Designing a minibinder against a polymer-forming cytoskeletal protein

Let's begin with a methionine. It sits in a beta strand of our target, a polymer-forming cytoskeletal protein, and strand, loop and helix residues of a 63-residue minibinder all gather around it.

Here is the target: MPKNERLEEKMDTVLGAGSEIEGTISVRGGMRIDGKFKGNLNVQGTLVVGKTGNLDGEIHAKEAVIGGILKGTVRIDEKIEFQSGATFEGELVCKGLIVQEGVKFDGTCSMSKREVIHPVPEKKE

And here is the starting binder: SGPLRPHVLPLNDVVRDKRTGEVEVLPVIVPFEARSDAEVERKARRGRRKIDALFRPNYDILQ

A model of the two together, with the target as the first chain:
Amino acid sequence: MPKNERLEEKMDTVLGAGSEIEGTISVRGGMRIDGKFKGNLNVQGTLVVGKTGNLDGEIHAKEAVIGGILKGTVRIDEKIEFQSGATFEGELVCKGLIVQEGVKFDGTCSMSKREVIHPVPEKKE
Amino acid sequence: SGPLRPHVLPLNDVVRDKRTGEVEVLPVIVPFEARSDAEVERKARRGRRKIDALFRPNYDILQ
Repeated sequence: MPKNERLEEKMDTVLGAGSEIEGTISVRGGMRIDGKFKGNLNVQGTLVVGKTGNLDGEIHAKEAVIGGILKGTVRIDEKIEFQSGATFEGELVCKGLIVQEGVKFDGTCSMSKREVIHPVPEKKE
Repeated sequence: SGPLRPHVLPLNDVVRDKRTGEVEVLPVIVPFEARSDAEVERKARRGRRKIDALFRPNYDILQ
């Protein structure tokens, strides 16, 4: 299913701007949201929330690109990018974070590497 | 001043996890555009404050 195509595996699922859905969705590939979704979302590939998208709930994805509104509890396995104009509210767990200018945050972030030992020491060089 | 020029601010802060006491490096990137050195400094400082606030509930920022 998830294939390497020109649009990040050619998004398996698209929620259009005029749509509004509440519930639980699981997608093996990528997903693009340009409408409103509330509930539980599990995307095994890349989640893209367009500028008109509004996503509220419990979200899990491998990677994400956020151009619209994202609220709730969000866990991203790898990296997440917030594009200009995006807003985030809630709790975020990820392993990498890219924040463009003009992004509004109201929340907290934790990097998911809570291992016993982390690479830390100051390097003198 | 002149045209906007791209800049990338890597914020690889060394932090201590408040829950576990472990020290780690957070890979955060803040891209932005600026026309002057003064604007670069201003935007970088603003970006750092915003990101630090986002992480502060879970981490102590070390230097």

That methionine is M111. Nearby, the binder's fourth strand pairs with the target strand carrying L97 and V99, while its helix lies across target F105 through C109. All structures and binding effects here are computed estimates that await experimental confirmation. Mutations are always in the binder, and each variant is built on the best design so far and compared with it.

We start with L54N/F55I, in the helix. L54 rests against target F105, G107, T108 and C109, with a backbone hydrogen bond to C109, while F55 touches L97, C109 and M111. In this model, the pair appears to leave the binder worse at binding. No reliable pose emerges. Putting polar asparagine on a greasy patch may be costly, but we can't separate the two mutations.

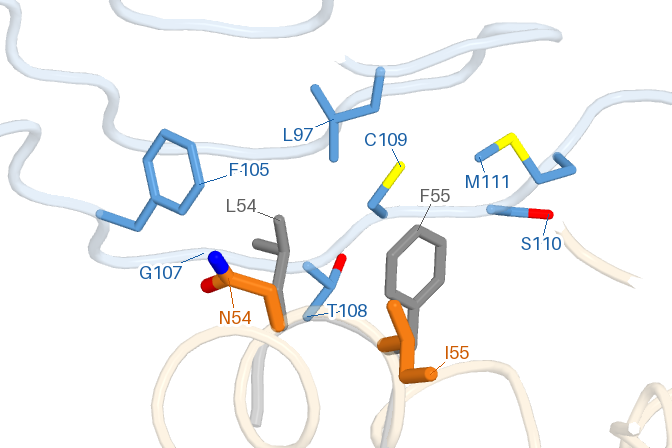
L54N/F55I laid onto the earlier pose near target L97, F105, C109 and M111, with old side chains gray, new ones orange and target residues blue. Here and below, any dashes link polar atoms that lie close in one sampled model; a bond that most other predictions lack is treated as absent in the text.

Now take I29A/F55L. I29 hydrogen bonds, backbone to backbone, with target L97 and V99, and F55 lies against L97, C109 and M111. The computed verdict is destabilizing for binding. The binder's placement is uncertain, though both side chains shrink, so lost packing is a reasonable guess.

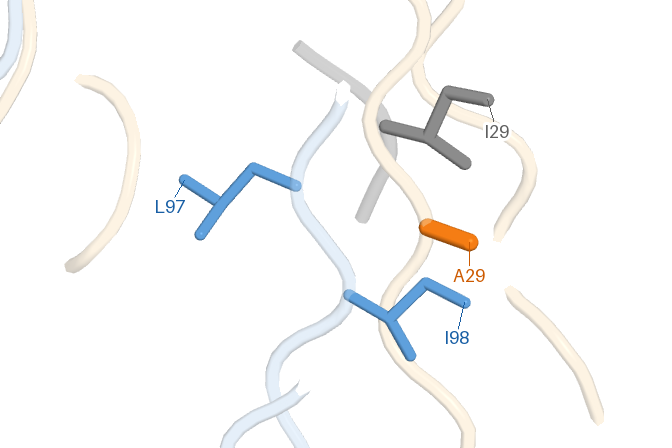
I29A beside target L97 and I98.

V28I/I29L changes neighbors in the fourth strand, where V28 touches target L97 and I29 pairs with L97 and V99. This variant is predicted to bind about as tightly as the starting design, which we keep. I28 adds contact with target M111, and L29 keeps the pairing and reaches I98. Similar branched hydrocarbons seem tolerated, but the extra contacts bring no evident gain.

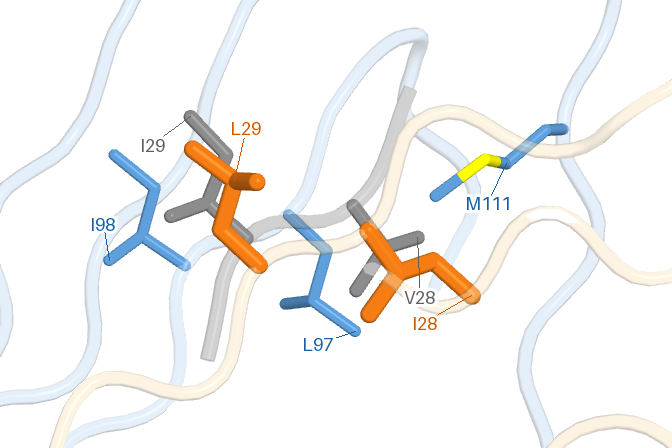
V28I/I29L with target L97, I98 and M111.

L26W enlarges a third-strand leucine that leans on target M111. The takeaway is that predicted binding deteriorates. We get no trustworthy pose, but tryptophan's rigid rings may be too bulky here.

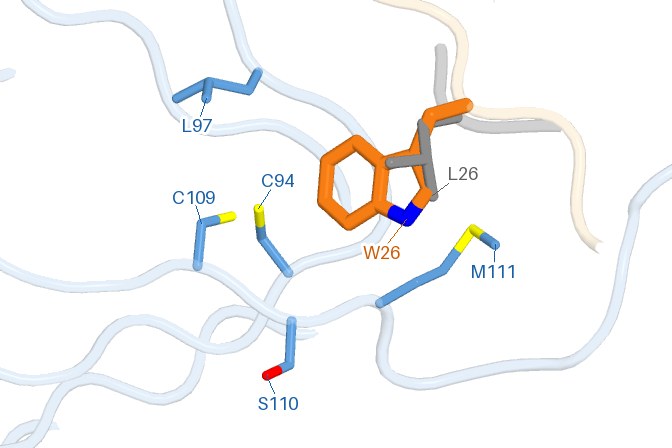
L26W near target L97, C109 and M111.

Consider P27T/N58R. The loop residue P27 touches target M111 and hydrogen bonds to L97 through the backbone, while N58, in the helix, bonds to the backbone of C109. In the model, these mutations make a poorer binder, with no well-defined pose. Proline may help hold the loop in shape, or arginine may be too long to replace asparagine's bond.

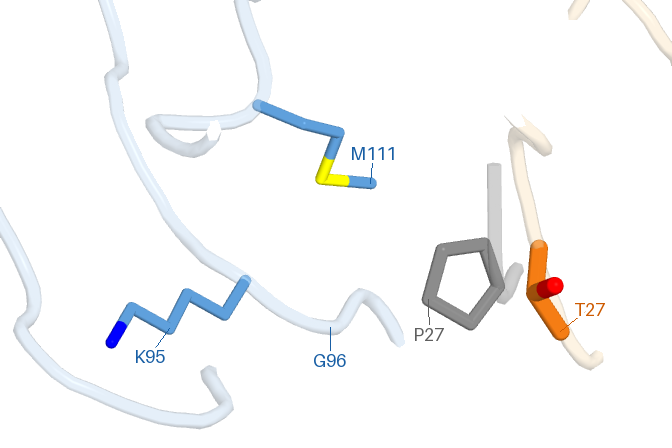
P27T laid onto the earlier pose, beside target K95, G96 and M111.

In E22L/F55V, the third-strand glutamate only grazes target E115 and H118, whereas F55 sits against L97, C109 and M111. The predicted effect on binding is destabilizing, and the pose is unresolved. Every variant that shrinks F55 has lost ground, which suggests its ring matters, although each carries another mutation.

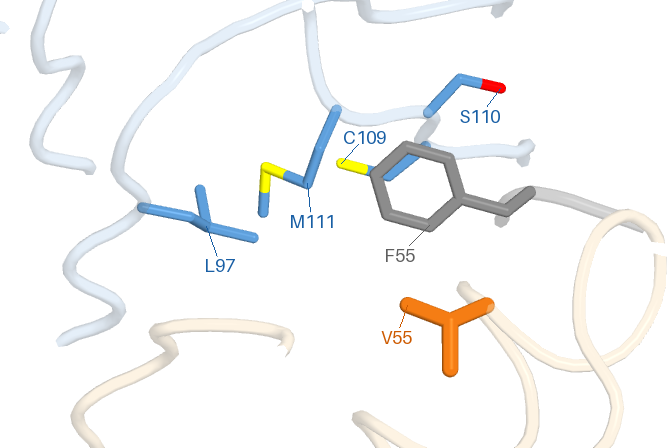
F55V with target L97, C109, S110 and M111.

V14Y alters a second-strand residue with no stable target contact. We expect this variant to bind about as tightly as the starting design, which remains our best so far. The tyrosine finds no lasting partner either, which probably explains the result.

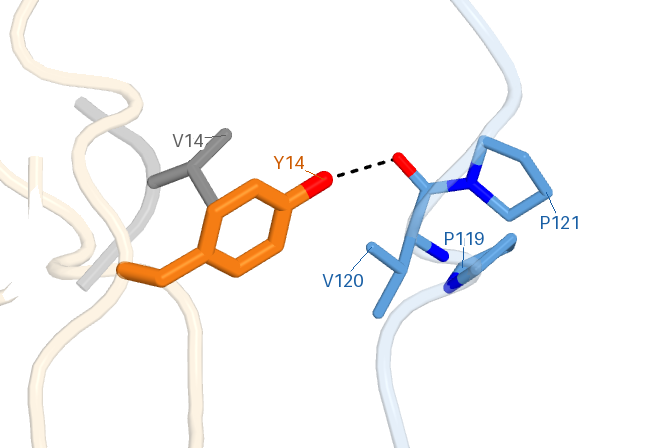
V14Y with target P119, V120 and P121.

P31L takes us back to the fourth strand, where the proline lies against target I98 and Q100. Here the takeaway is that predicted binding improves greatly, and we carry the mutation forward. L31 keeps those contacts and adds backbone hydrogen bonds with target V99 and E101. Elsewhere, binder I29 picks up target I98, and binder L54 loses G107. Remember that proline has no backbone NH to donate and restricts the chain's shape. Replacing it probably lets the strands pair over a longer stretch.

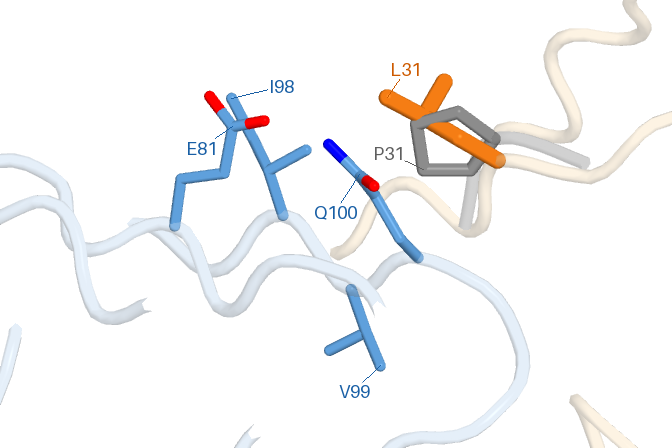
P31L, with the old binder laid onto the new pose, near target E81, I98, V99 and Q100.

On that design we try L31K/E33D. L31 has the contacts we just met, and E33 makes a backbone hydrogen bond to target E101, with their negative charges close together. In this model, the pair appears to make the binder better at binding, so both mutations stay. K31 preserves the packing and pairing and adds a salt bridge to target E81. Lysine plausibly suits this spot because its hydrocarbon stem can pack while its tip reaches the acid. D33 keeps its bond and still sits near the like charge, and we can't divide the credit.

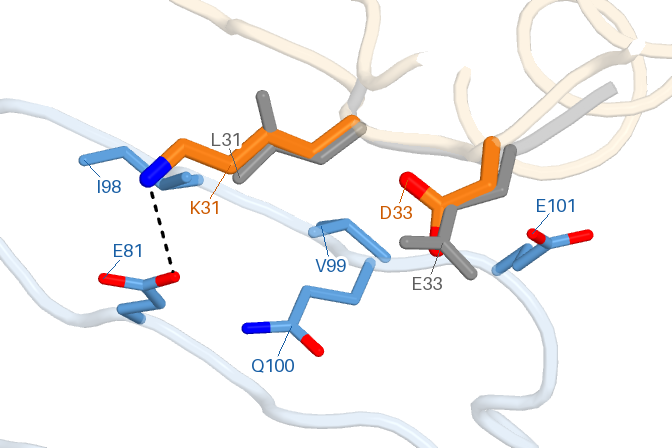
L31K/E33D with target E81, I98, Q100 and E101.

What about I29H? The isoleucine now touches target I98 as well as pairing with L97 and V99. The computed verdict is strongly destabilizing for binding. Histidine retains all these contacts, so they don't explain the loss. Perhaps a polar ring is a poor match for hydrophobic I98.

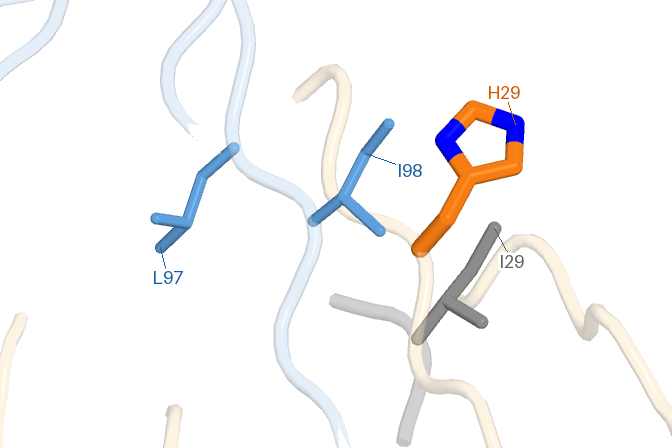
I29H beside target L97 and I98.

I29M replaces the same isoleucine, with its strand pairing and its contact with target I98. This variant is predicted to bind far less tightly than the best design so far, and it can't be placed reliably. Methionine is hydrophobic but flexible and unbranched, so shape may matter as much as greasiness.

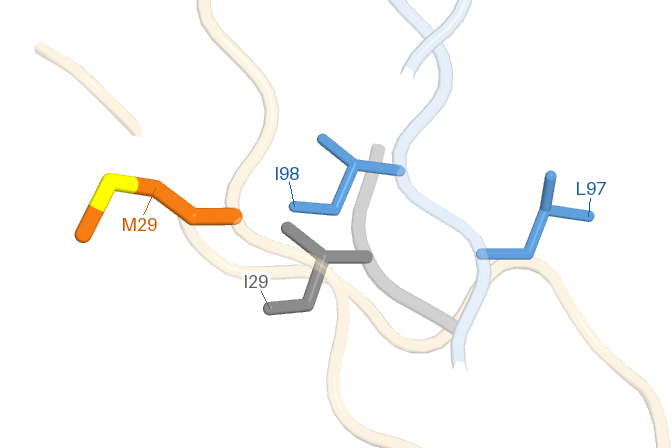
I29M laid onto the earlier pose, beside target L97 and I98.

With L54Y we return to the helix, where leucine touches target F105, T108 and C109 and bonds to the C109 backbone. The upshot is that modelled binding deteriorates sharply. Tyrosine keeps that bond but packs only against F105, and binder K50 loses both its hydrogen bond to the target V103 backbone and its contact with F105. The larger ring may keep the helix from seating properly.

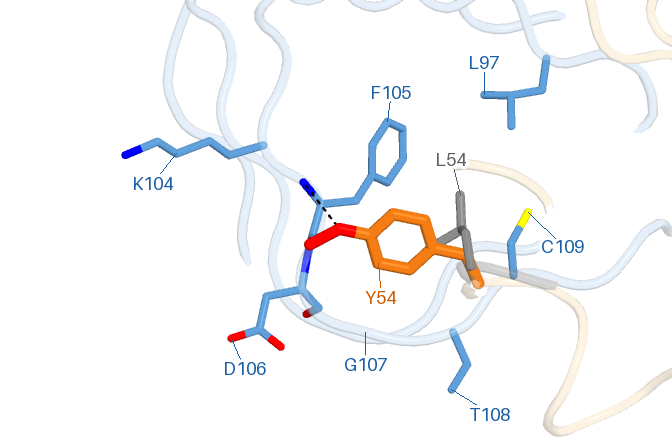
L54Y among target L97, F105, T108 and C109.

Next comes I29A alone, trimming the residue that pairs with target L97 and V99 and touches I98. In this model, it leaves the binder worse at binding, though less severely than histidine or methionine. The backbone bonds survive, but the I98 contact disappears. Missing packing may cost less here than an ill-fitting side chain.

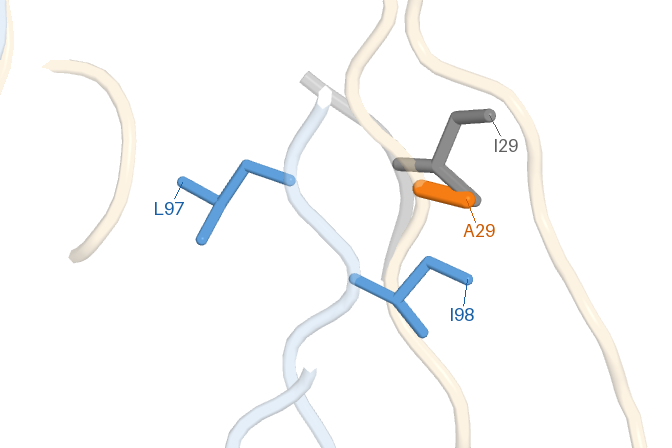
I29A next to target L97 and I98.

D13L changes a second-strand aspartate that has no persistent contact with the target. The predicted verdict is stabilizing for binding, and this becomes the best design so far. Leucine makes no persistent contact either, so the interface offers no explanation. It might favor the binder's own strand structure, or losing a negative charge might help.

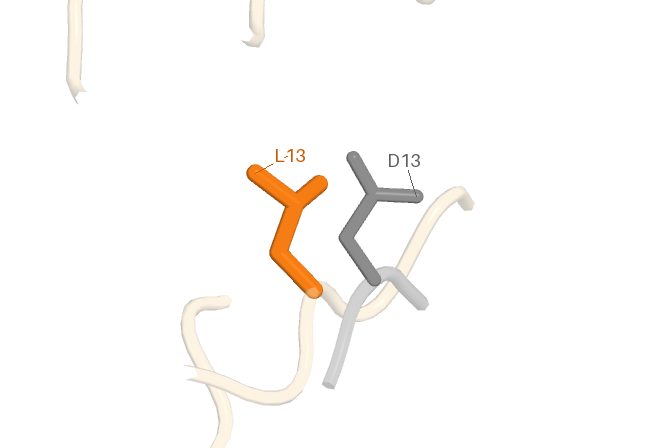
D13L, with no target residue close enough to be drawn.

Now V28W/L54M. V28 touches target L97, and L54 covers F105, T108 and C109. This variant is expected to bind far less tightly than the best design so far. Yet W28 adds target V99, and M54 adds F88 and G107. Look at their neighbors, though: binder P27 loses its bond to L97 and its contact with M111, and binder I51 shifts from V99 to L97 and F105. Either mutation, or both, may be buying contacts by distorting the fit.

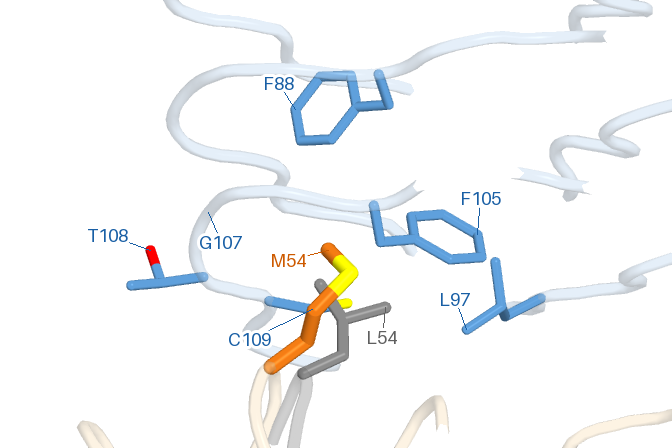
L54M among target F88, L97, F105 and C109.

L26R/L54S replaces the leucine on target M111 and the one on F105, T108 and C109. The takeaway is a steep fall in predicted binding, with no dependable pose. Charged arginine and small, polar serine presumably cover these largely hydrophobic surfaces poorly, though either could dominate the loss.

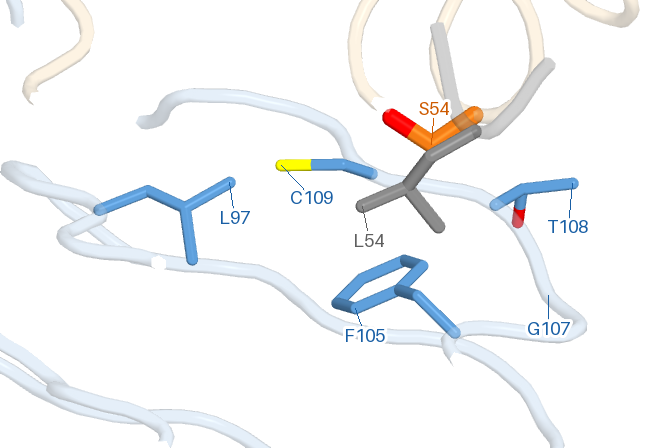
L54S near target L97, F105, T108 and C109.

E22P/V25Y changes third-strand residues, neither in steady contact with the target. In this model, the binder comes out no better or worse at binding, so we leave the pair behind. Neither new residue engages the target, which is consistent with that result.

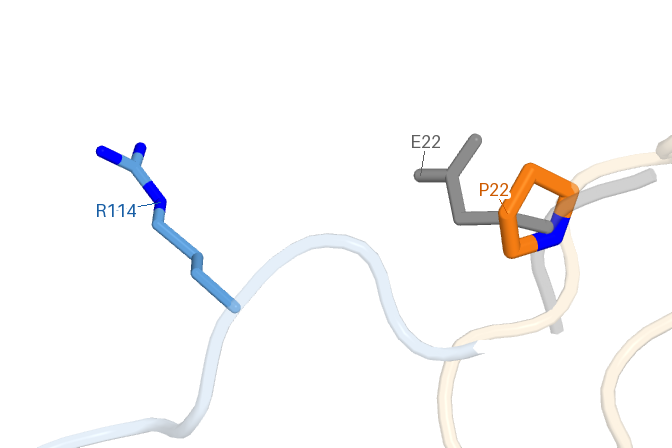
E22P with target R114.

Our best design overall therefore carries D13L/P31K/E33D. It is predicted to bind far better than the start, with a confidently modelled interface.

Here is its sequence: SGPLRPHVLPLNLVVRDKRTGEVEVLPVIVKFDARSDAEVERKARRGRRKIDALFRPNYDILQ

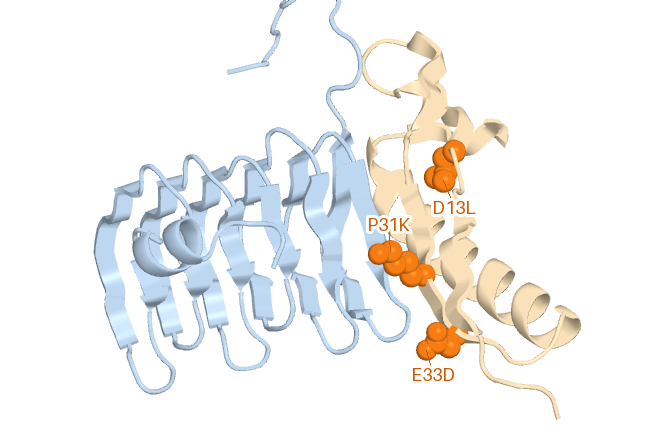
The whole final complex, with the target pale blue, the binder pale orange and the side chains of D13L/P31K/E33D as orange spheres.

So what does this target want? The predictions favor a binder strand that pairs along target L97, V99 and E101, with no proline at binder position 31. Lysine there, tested together with D33, does best, packing against target I98 and Q100 while reaching E81. At binder position 29 they favor a branched hydrocarbon, isoleucine or perhaps leucine, over alanine and especially over histidine or methionine. Away from the interface, they prefer leucine to aspartate at position 13.

Around that strand, they favor keeping the binder's hydrophobic cover: L26 and P27 on target M111, a modest side chain at position 28 on L97, L54 on F105 and C109, and F55 across L97, C109 and M111. Avoid bulky rings at binder positions 26 and 54. On the less certain evidence of paired mutations, also avoid polar residues there, tryptophan at 28, or a smaller side chain at 55. Above all, the predictions favor side chains that fit and leave the backbone pairing intact, even over those that touch more of the target.